# Substitutions in a minibinder against a Chloroflexota nucleotidyl transferase domain protein

The target was a polymerase nucleotidyl transferase domain-containing protein from unclassified Chloroflexota.

Target sequence: MGEKGIRIRDIEHLKELLCGSPVAIKTAFLFGSRARGDYLEESDWDIMIISPEFANISFPDRATIFLRKIPLRRVELLCYTEKEFEERIGEIGIVAEATKGKRLV

Starting minibinder: SRRAMLQVFHRYARRIGRAFPVGEEIFNFTLEETGSVDEALARARAYVLGRHPELRDVFDEVEREIRAVQ

Co-folded model of the target and the binder:
Amino acid sequence: MGEKGIRIRDIEHLKELLCGSPVAIKTAFLFGSRARGDYLEESDWDIMIISPEFANISFPDRATIFLRKIPLRRVELLCYTEKEFEERIGEIGIVAEATKGKRLV
Amino acid sequence: SRRAMLQVFHRYARRIGRAFPVGEEIFNFTLEETGSVDEALARARAYVLGRHPELRDVFDEVEREIRAVQ
Repeated sequence: MGEKGIRIRDIEHLKELLCGSPVAIKTAFLFGSRARGDYLEESDWDIMIISPEFANISFPDRATIFLRKIPLRRVELLCYTEKEFEERIGEIGIVAEATKGKRLV
Repeated sequence: SRRAMLQVFHRYARRIGRAFPVGEEIFNFTLEETGSVDEALARARAYVLGRHPELRDVFDEVEREIRAVQ
């Protein structure tokens, strides 16, 4: 039983995968330890994705839907609509923190 | 208050990382959607402990602090 899905090699590979995405991505950010550089080899990739395709989908279901189309391994996905992103960027929280990471799209 | 509860959760998310940032947003969105702190905590707990069951005591602490400012 091998692991299914795509192992991200590095940030440039991740950018390529998102660039080819069948999901329309408005913008995306890498945050967390992989953006800071203090990650462990087993650390997840913390990725924030902004897409109009998440409209009318409950927040907890969005990552699963995205991963069915782009089966990335070892990721933690935070998926927002543009409206939700704009509403949260001016507040203390993970959205503001993610924008200080590395832009992927 | 809602703001105070979110600030508590965010403090832990920043300190611990691991599933807590996603847990924070599950809490945030569920509370916004349902108005229920109990439901928001339950869903966030299920996510965080499903990935990191070793963080049970930490999540209990988060829950206690959130209820104290509820």

All structures, and all verdicts on whether binding rose, fell or held steady, were computed rather than measured.

1. The starting design served as the first template, the running best against which a mutant was compared. Y47R replaced a helix 3 tyrosine that hydrogen-bonded to target E76. The substitution was predicted to be neutral, and the template stayed. Arginine formed a salt bridge with the same glutamate, apparently an even trade.

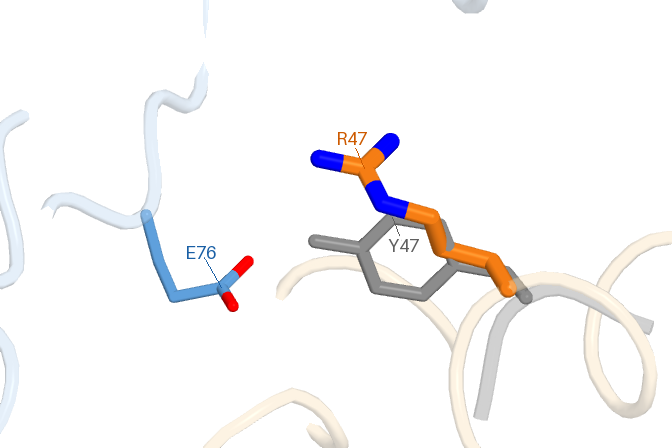
Y47R beside target E76, with the old side chain in gray, the new one in orange and target residues in blue. The close-ups each come from a single predicted structure, whose polar contacts are dashed; some don't hold up in repeat predictions, and the text doesn't count them.

2. E25K+I26V changed neighbors in helix 2. E25 had packed against target F59, L78, Y80 and I94, with a hydrogen bond to Y80 and a salt bridge to R88, while I26 rested on target F59. The result was a large predicted loss. The mutant could not be docked reliably. Placing a positive charge near target R88 was a plausible cause, though the smaller valine may have contributed.

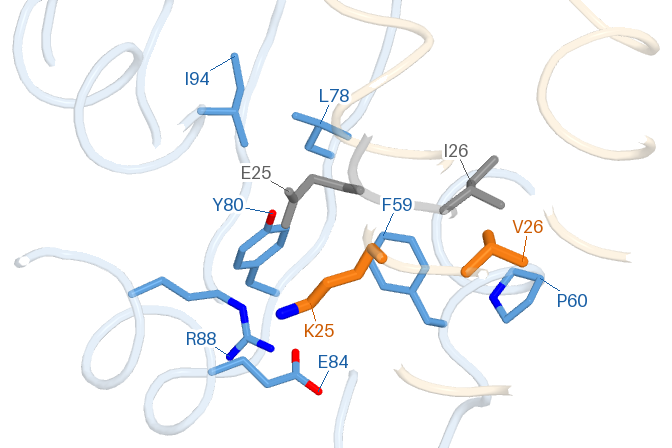
E25K+I26V with target F59, L78, Y80, R88 and I94.

3. E25D+F29M shortened the same glutamate and replaced a helix 2 phenylalanine lying against target F59, Y80, E84 and R88. This mutant ranked lower, and its placement was uncertain. Aspartate keeps the charge with less reach, and methionine lacks a flat ring to set against the target's aromatics, so either could have been responsible.

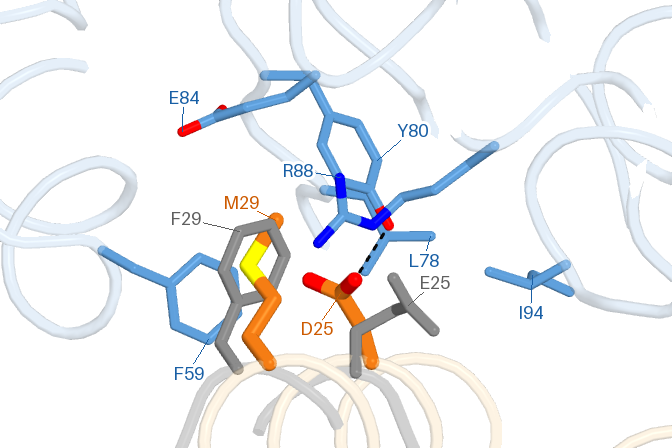
E25D+F29M with target F59, Y80, E84 and R88.

4. A19N+F29G altered a loop alanine that grazed target E76 and removed the F29 side chain from its site by target F59 and Y80. The pair was predicted to be deleterious. No dependable binding mode emerged. Glycine offers no side chain for packing and tends to weaken helices, but its effect could not be separated from the asparagine's.

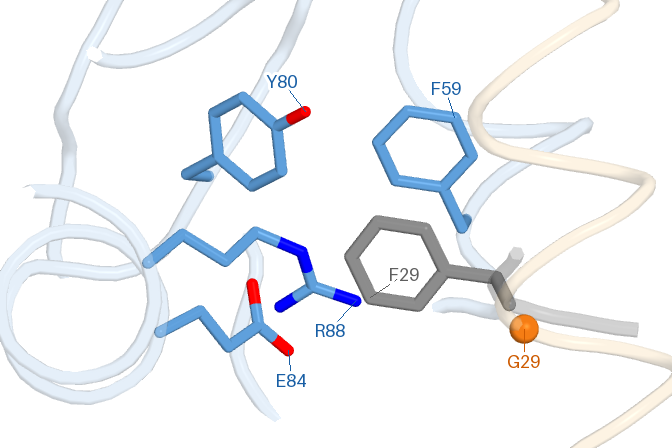
F29G with target F59, Y80, E84 and R88.

5. A19G+N28Y changed two residues on the fringe of the interface, A19 near target E76 and N28, in helix 2, near target R88. The mutant showed a predicted gain and became the template. The G19 backbone hydrogen-bonded to target E76, while Y28 packed against target R88 and E91 and hydrogen-bonded to the latter. Binder R51 also picked up a salt bridge to target D44 and a hydrogen bond to the target V75 backbone, although binder E32 lost its salt bridge to target R88. A more flexible loop and a longer side chain could both have helped.

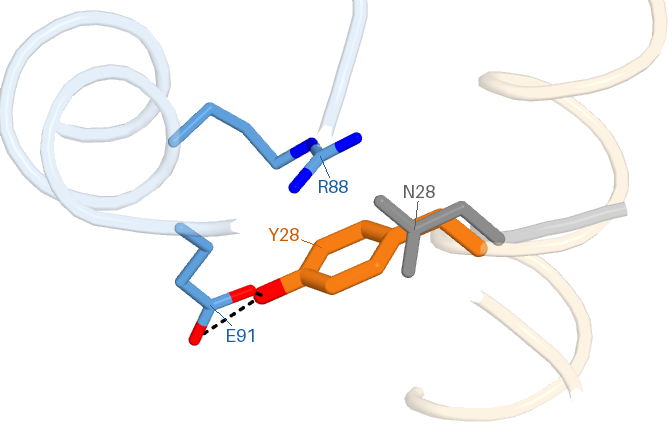
N28Y with target R88 and E91.

6. V22A trimmed a helix 2 valine that sat on L78, in a strand of the target. The mutant was predicted to bind far more weakly. Its position on the target was unresolved, but the cost of removing just two methyl groups suggested that the valine filled an important hydrophobic space.

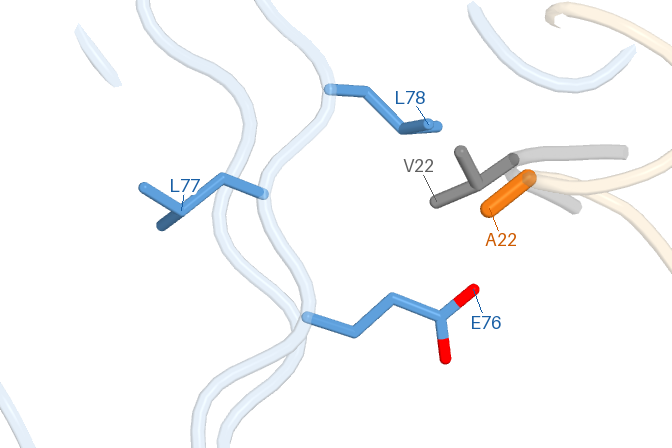
V22A with target E76, L77 and L78.

7. E25F put an aromatic ring in place of the glutamate that linked target Y80 and R88. On its own, this was predicted to destabilize the complex severely. The prediction settled on no clear arrangement. Despite the hydrophobic surroundings, the site probably needed the carboxylate, since phenylalanine is bulkier and can make neither the hydrogen bond nor the salt bridge.

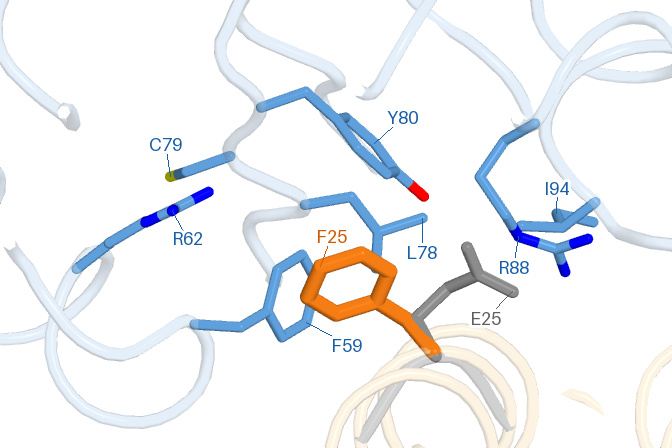
E25F, overlaid on the template's pose, with target F59, L78, Y80, R88 and I94.

8. E25K+Y28R introduced positive charges at two positions that contacted target R88, with Y28 also bonded to target E91. The mutant ranked far lower and had no trustworthy pose. Repulsion from target R88 was a reasonable explanation, as was the loss of the original polar bonds.

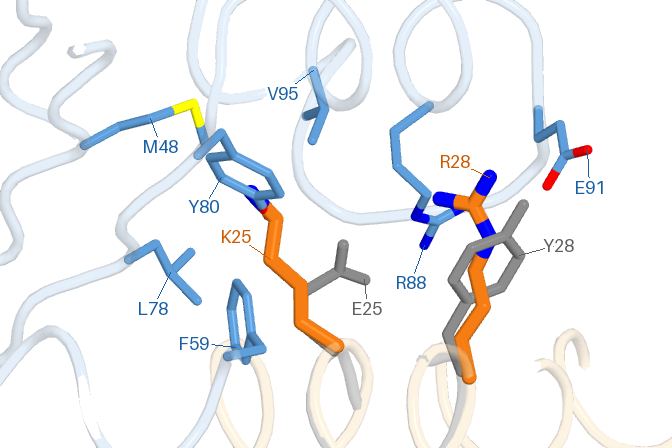
E25K+Y28R, overlaid on the template's pose, with target Y80, R88 and E91.

9. R18L replaced a loop arginine that only brushed target E76. Predicted binding was essentially unchanged, so the template was retained. Leucine made no lasting contact, and binder Y28 gained a hydrogen bond to target E87. The arginine had apparently contributed little despite the nearby acid.

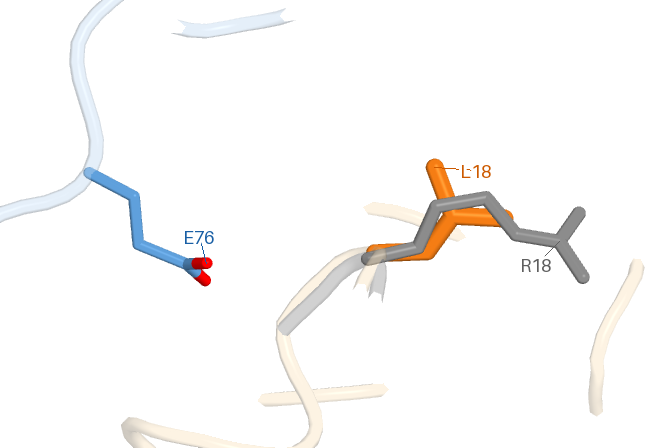
R18L with target E76.

10. L6R+E24R changed L6 in helix 1, which lightly touched target I92, and E24 in helix 2, which skimmed target R88, I92, G93 and I94. A predicted loss followed. R6 found no steady partner, R24 only grazed target I94, and binder H10 came away from target G93. Long cationic side chains may have suited this largely nonpolar loop poorly, though neither was tested alone.

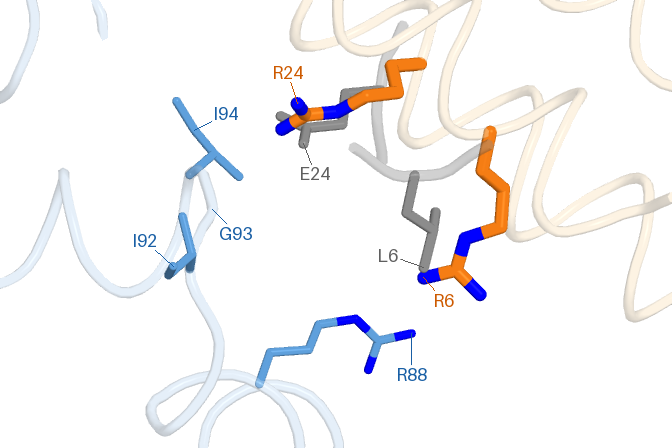
L6R+E24R with target R88, I92, G93 and I94.

11. H52Y exchanged a histidine in the loop after helix 3, in marginal contact with target D44 and E76. The mutant was predicted to bind more tightly and took over as the template. Y52 hydrogen-bonded to target D44, while binder R51 gave up a salt bridge to target E76. Tyrosine's greater length probably let it reach an aspartate that histidine had only approached.

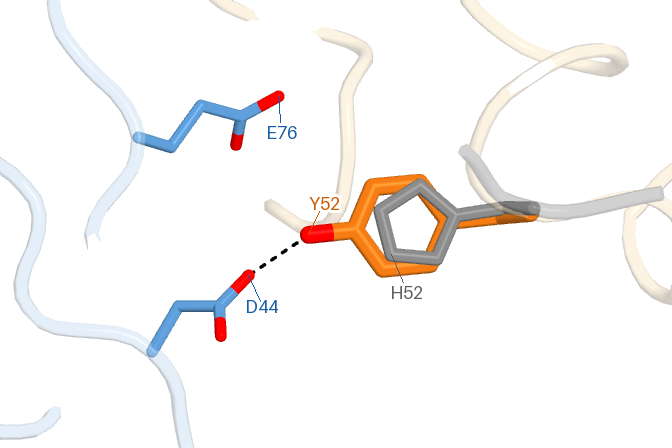
H52Y with target D44 and E76.

12. A13V enlarged a helix 1 alanine that had no consistent contact with the target. It produced a large predicted gain and was carried into the template. V13 itself only just reached target I94, while binder L6 now packed on target I92 and binder H10 stopped packing on target I94. These modest changes did not explain the size of the effect, though valine may have adjusted how helix 1 sat against the target.

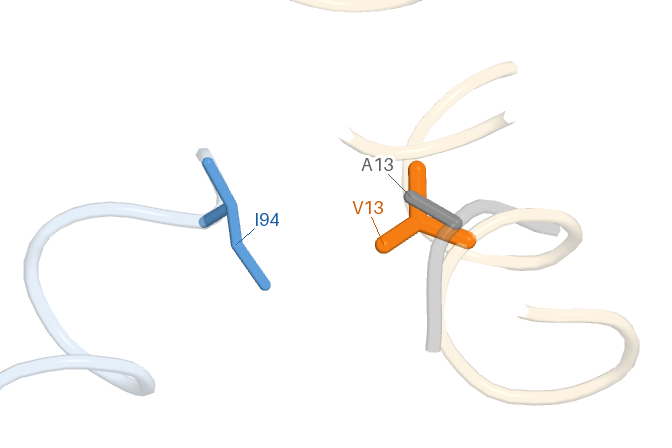
A13V with target I94.

13. H10K+Y28W replaced two ring-bearing residues. In helix 1, H10 had packed on target I92, G93 and E97 and hydrogen-bonded to E97, while Y28 held target R88 and E91. Together the substitutions were predicted to be strongly deleterious. Neither new residue kept a stable contact, and binder E24 lost its packing on target G93 and its hydrogen bond to the target I94 backbone. Shape seemed to matter here, since lysine did not engage target E97 despite its complementary charge, but the blame could not be divided.

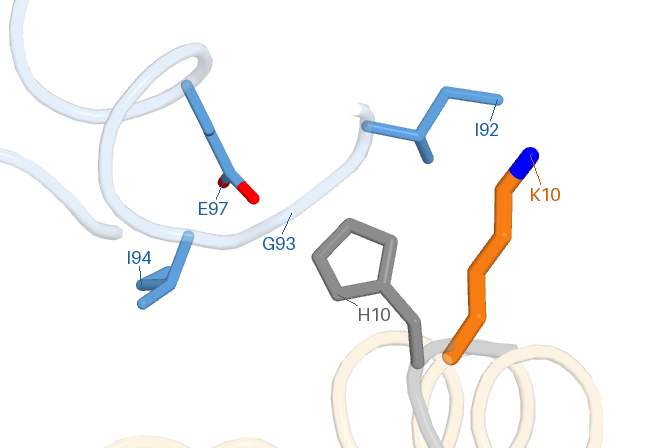
H10K with target I92, G93, I94 and E97.

14. V22W placed the largest side chain where valine had packed against target E76 and L78. The mutant ranked much lower. Tryptophan reached target P60, L77 and L78 and hydrogen-bonded to the L77 backbone. However, binder E25 left target L78, and binder Y28 and Y47 lost their hydrogen bonds to target E91 and E76. The bulky ring likely made its own contacts by displacing others.

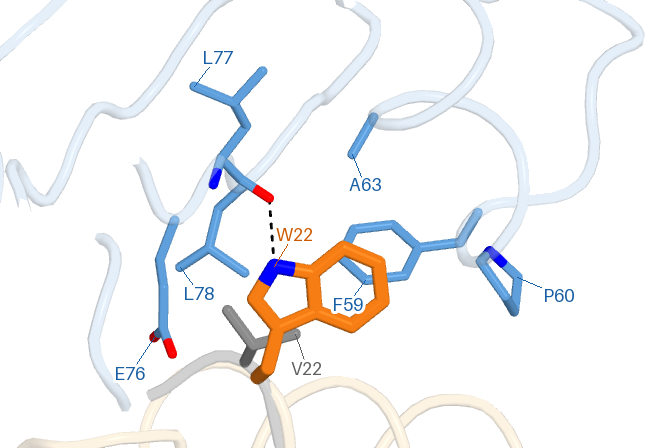
V22W with target P60, E76, L77 and L78.

15. Y28F removed only the hydroxyl from the tyrosine that packed on target R88 and bonded to target E91. Predicted binding became much weaker. The remaining ring made no steady contact. In helix 1, H10 gained packing on target I94, but Q7 and H10 slipped off target I92, and R14 lost its salt bridge to target E97. The hydroxyl appeared to anchor the ring, and perhaps this whole edge of the interface.

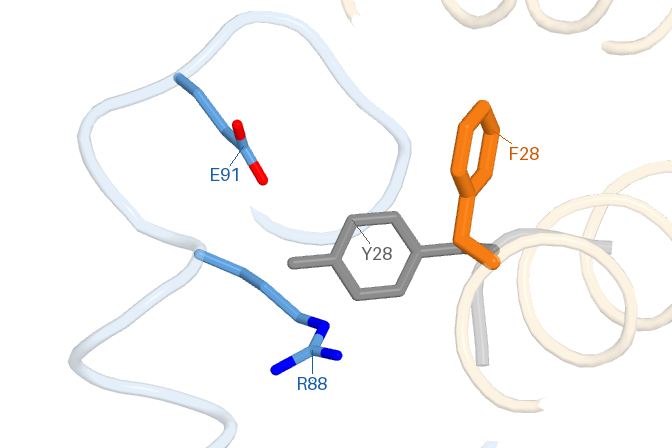
Y28F with target R88 and E91.

16. F29W+R51Q changed the phenylalanine on target F59, Y80 and R88, along with the helix 3 arginine that held target D44 and the target V75 backbone. The combination was predicted to destabilize the complex greatly. W29 packed on target F59, E84, E87 and R88 but missed Y80, Q51 had no regular partner, and binder Y28 lost its bond to target E91. Either the oversized ring or the missing charge could have accounted for this.

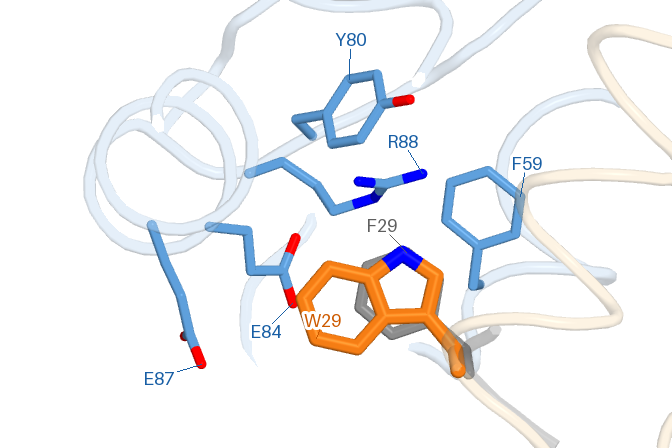
F29W with target F59, Y80, E84, E87 and R88.

17. R51Y changed that arginine alone, the partner of target D44 and V75. The outcome was a steep predicted loss. Tyrosine did not engage the target, binder P21 left target F31 and I94, and binder Y28 again lost its bond to target E91. New packing elsewhere, including binder I26 on target P60, did not compensate. As glutamine had also lost contact here, arginine's charge and reach were probably both useful.

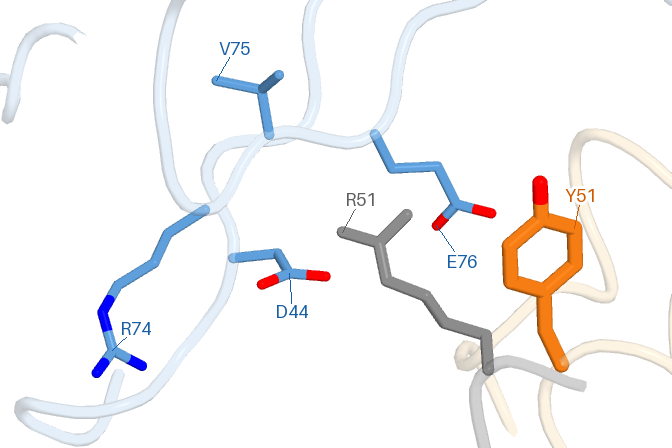
R51Y with target D44, R74, V75 and E76.

18. V22T swapped a methyl for a hydroxyl in the valine resting on target E76 and L78. Predicted binding fell sharply. Threonine still touched target L78 and hydrogen-bonded to target E76 through both backbone and side chain. Meanwhile binder Y47 lost its bond to target E76, and binder P21 and E25 lost packing on target I94 and L78, respectively. Taken with alanine and tryptophan, this suggested a site that needed both valine's size and its nonpolar surface.

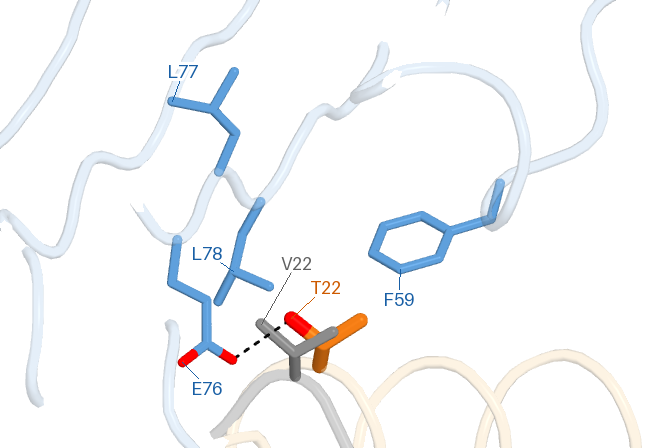
V22T with target F59, E76, L77 and L78.

The best design was mutant 12, which carried A13V+A19G+N28Y+H52Y. It ranked far higher than the starting design, and its interface was modelled with confidence.

Final minibinder: SRRAMLQVFHRYVRRIGRGFPVGEEIFYFTLEETGSVDEALARARAYVLGRYPELRDVFDEVEREIRAVQ

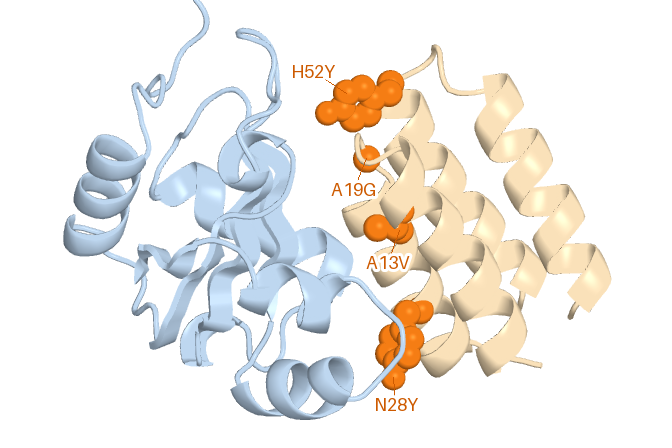
The final complex, with the target in pale blue, the binder in pale orange and side chains that differ from the start as orange spheres.

Against this target, the predictions favored an interface centered on binder helix 2. Position 22 needed a compact hydrophobic valine on target L78, and position 25 a glutamate linking target Y80 and R88. Position 28 needed tyrosine, with its hydroxyl directed at target E91. Phenylalanine at 29 packed on target F59 and Y80, although its replacements were only tested alongside other substitutions.

On one flank, the predictions favored arginine at binder position 51 and tyrosine at 52, both engaging target D44, while position 47 accepted tyrosine or arginine opposite target E76. On the other, they favored valine at 13, with binder L6 and H10 lying against target I92. Glycine at 19 came with a predicted gain but was never isolated.

They disfavored smaller, much larger or polar side chains at binder position 22, loss of the glutamate at 25, the hydroxyl at 28 or the arginine at 51, and mutants that added positive charge near target R88. New hydrogen bonds brought no predicted benefit when they came at the cost of the central packing.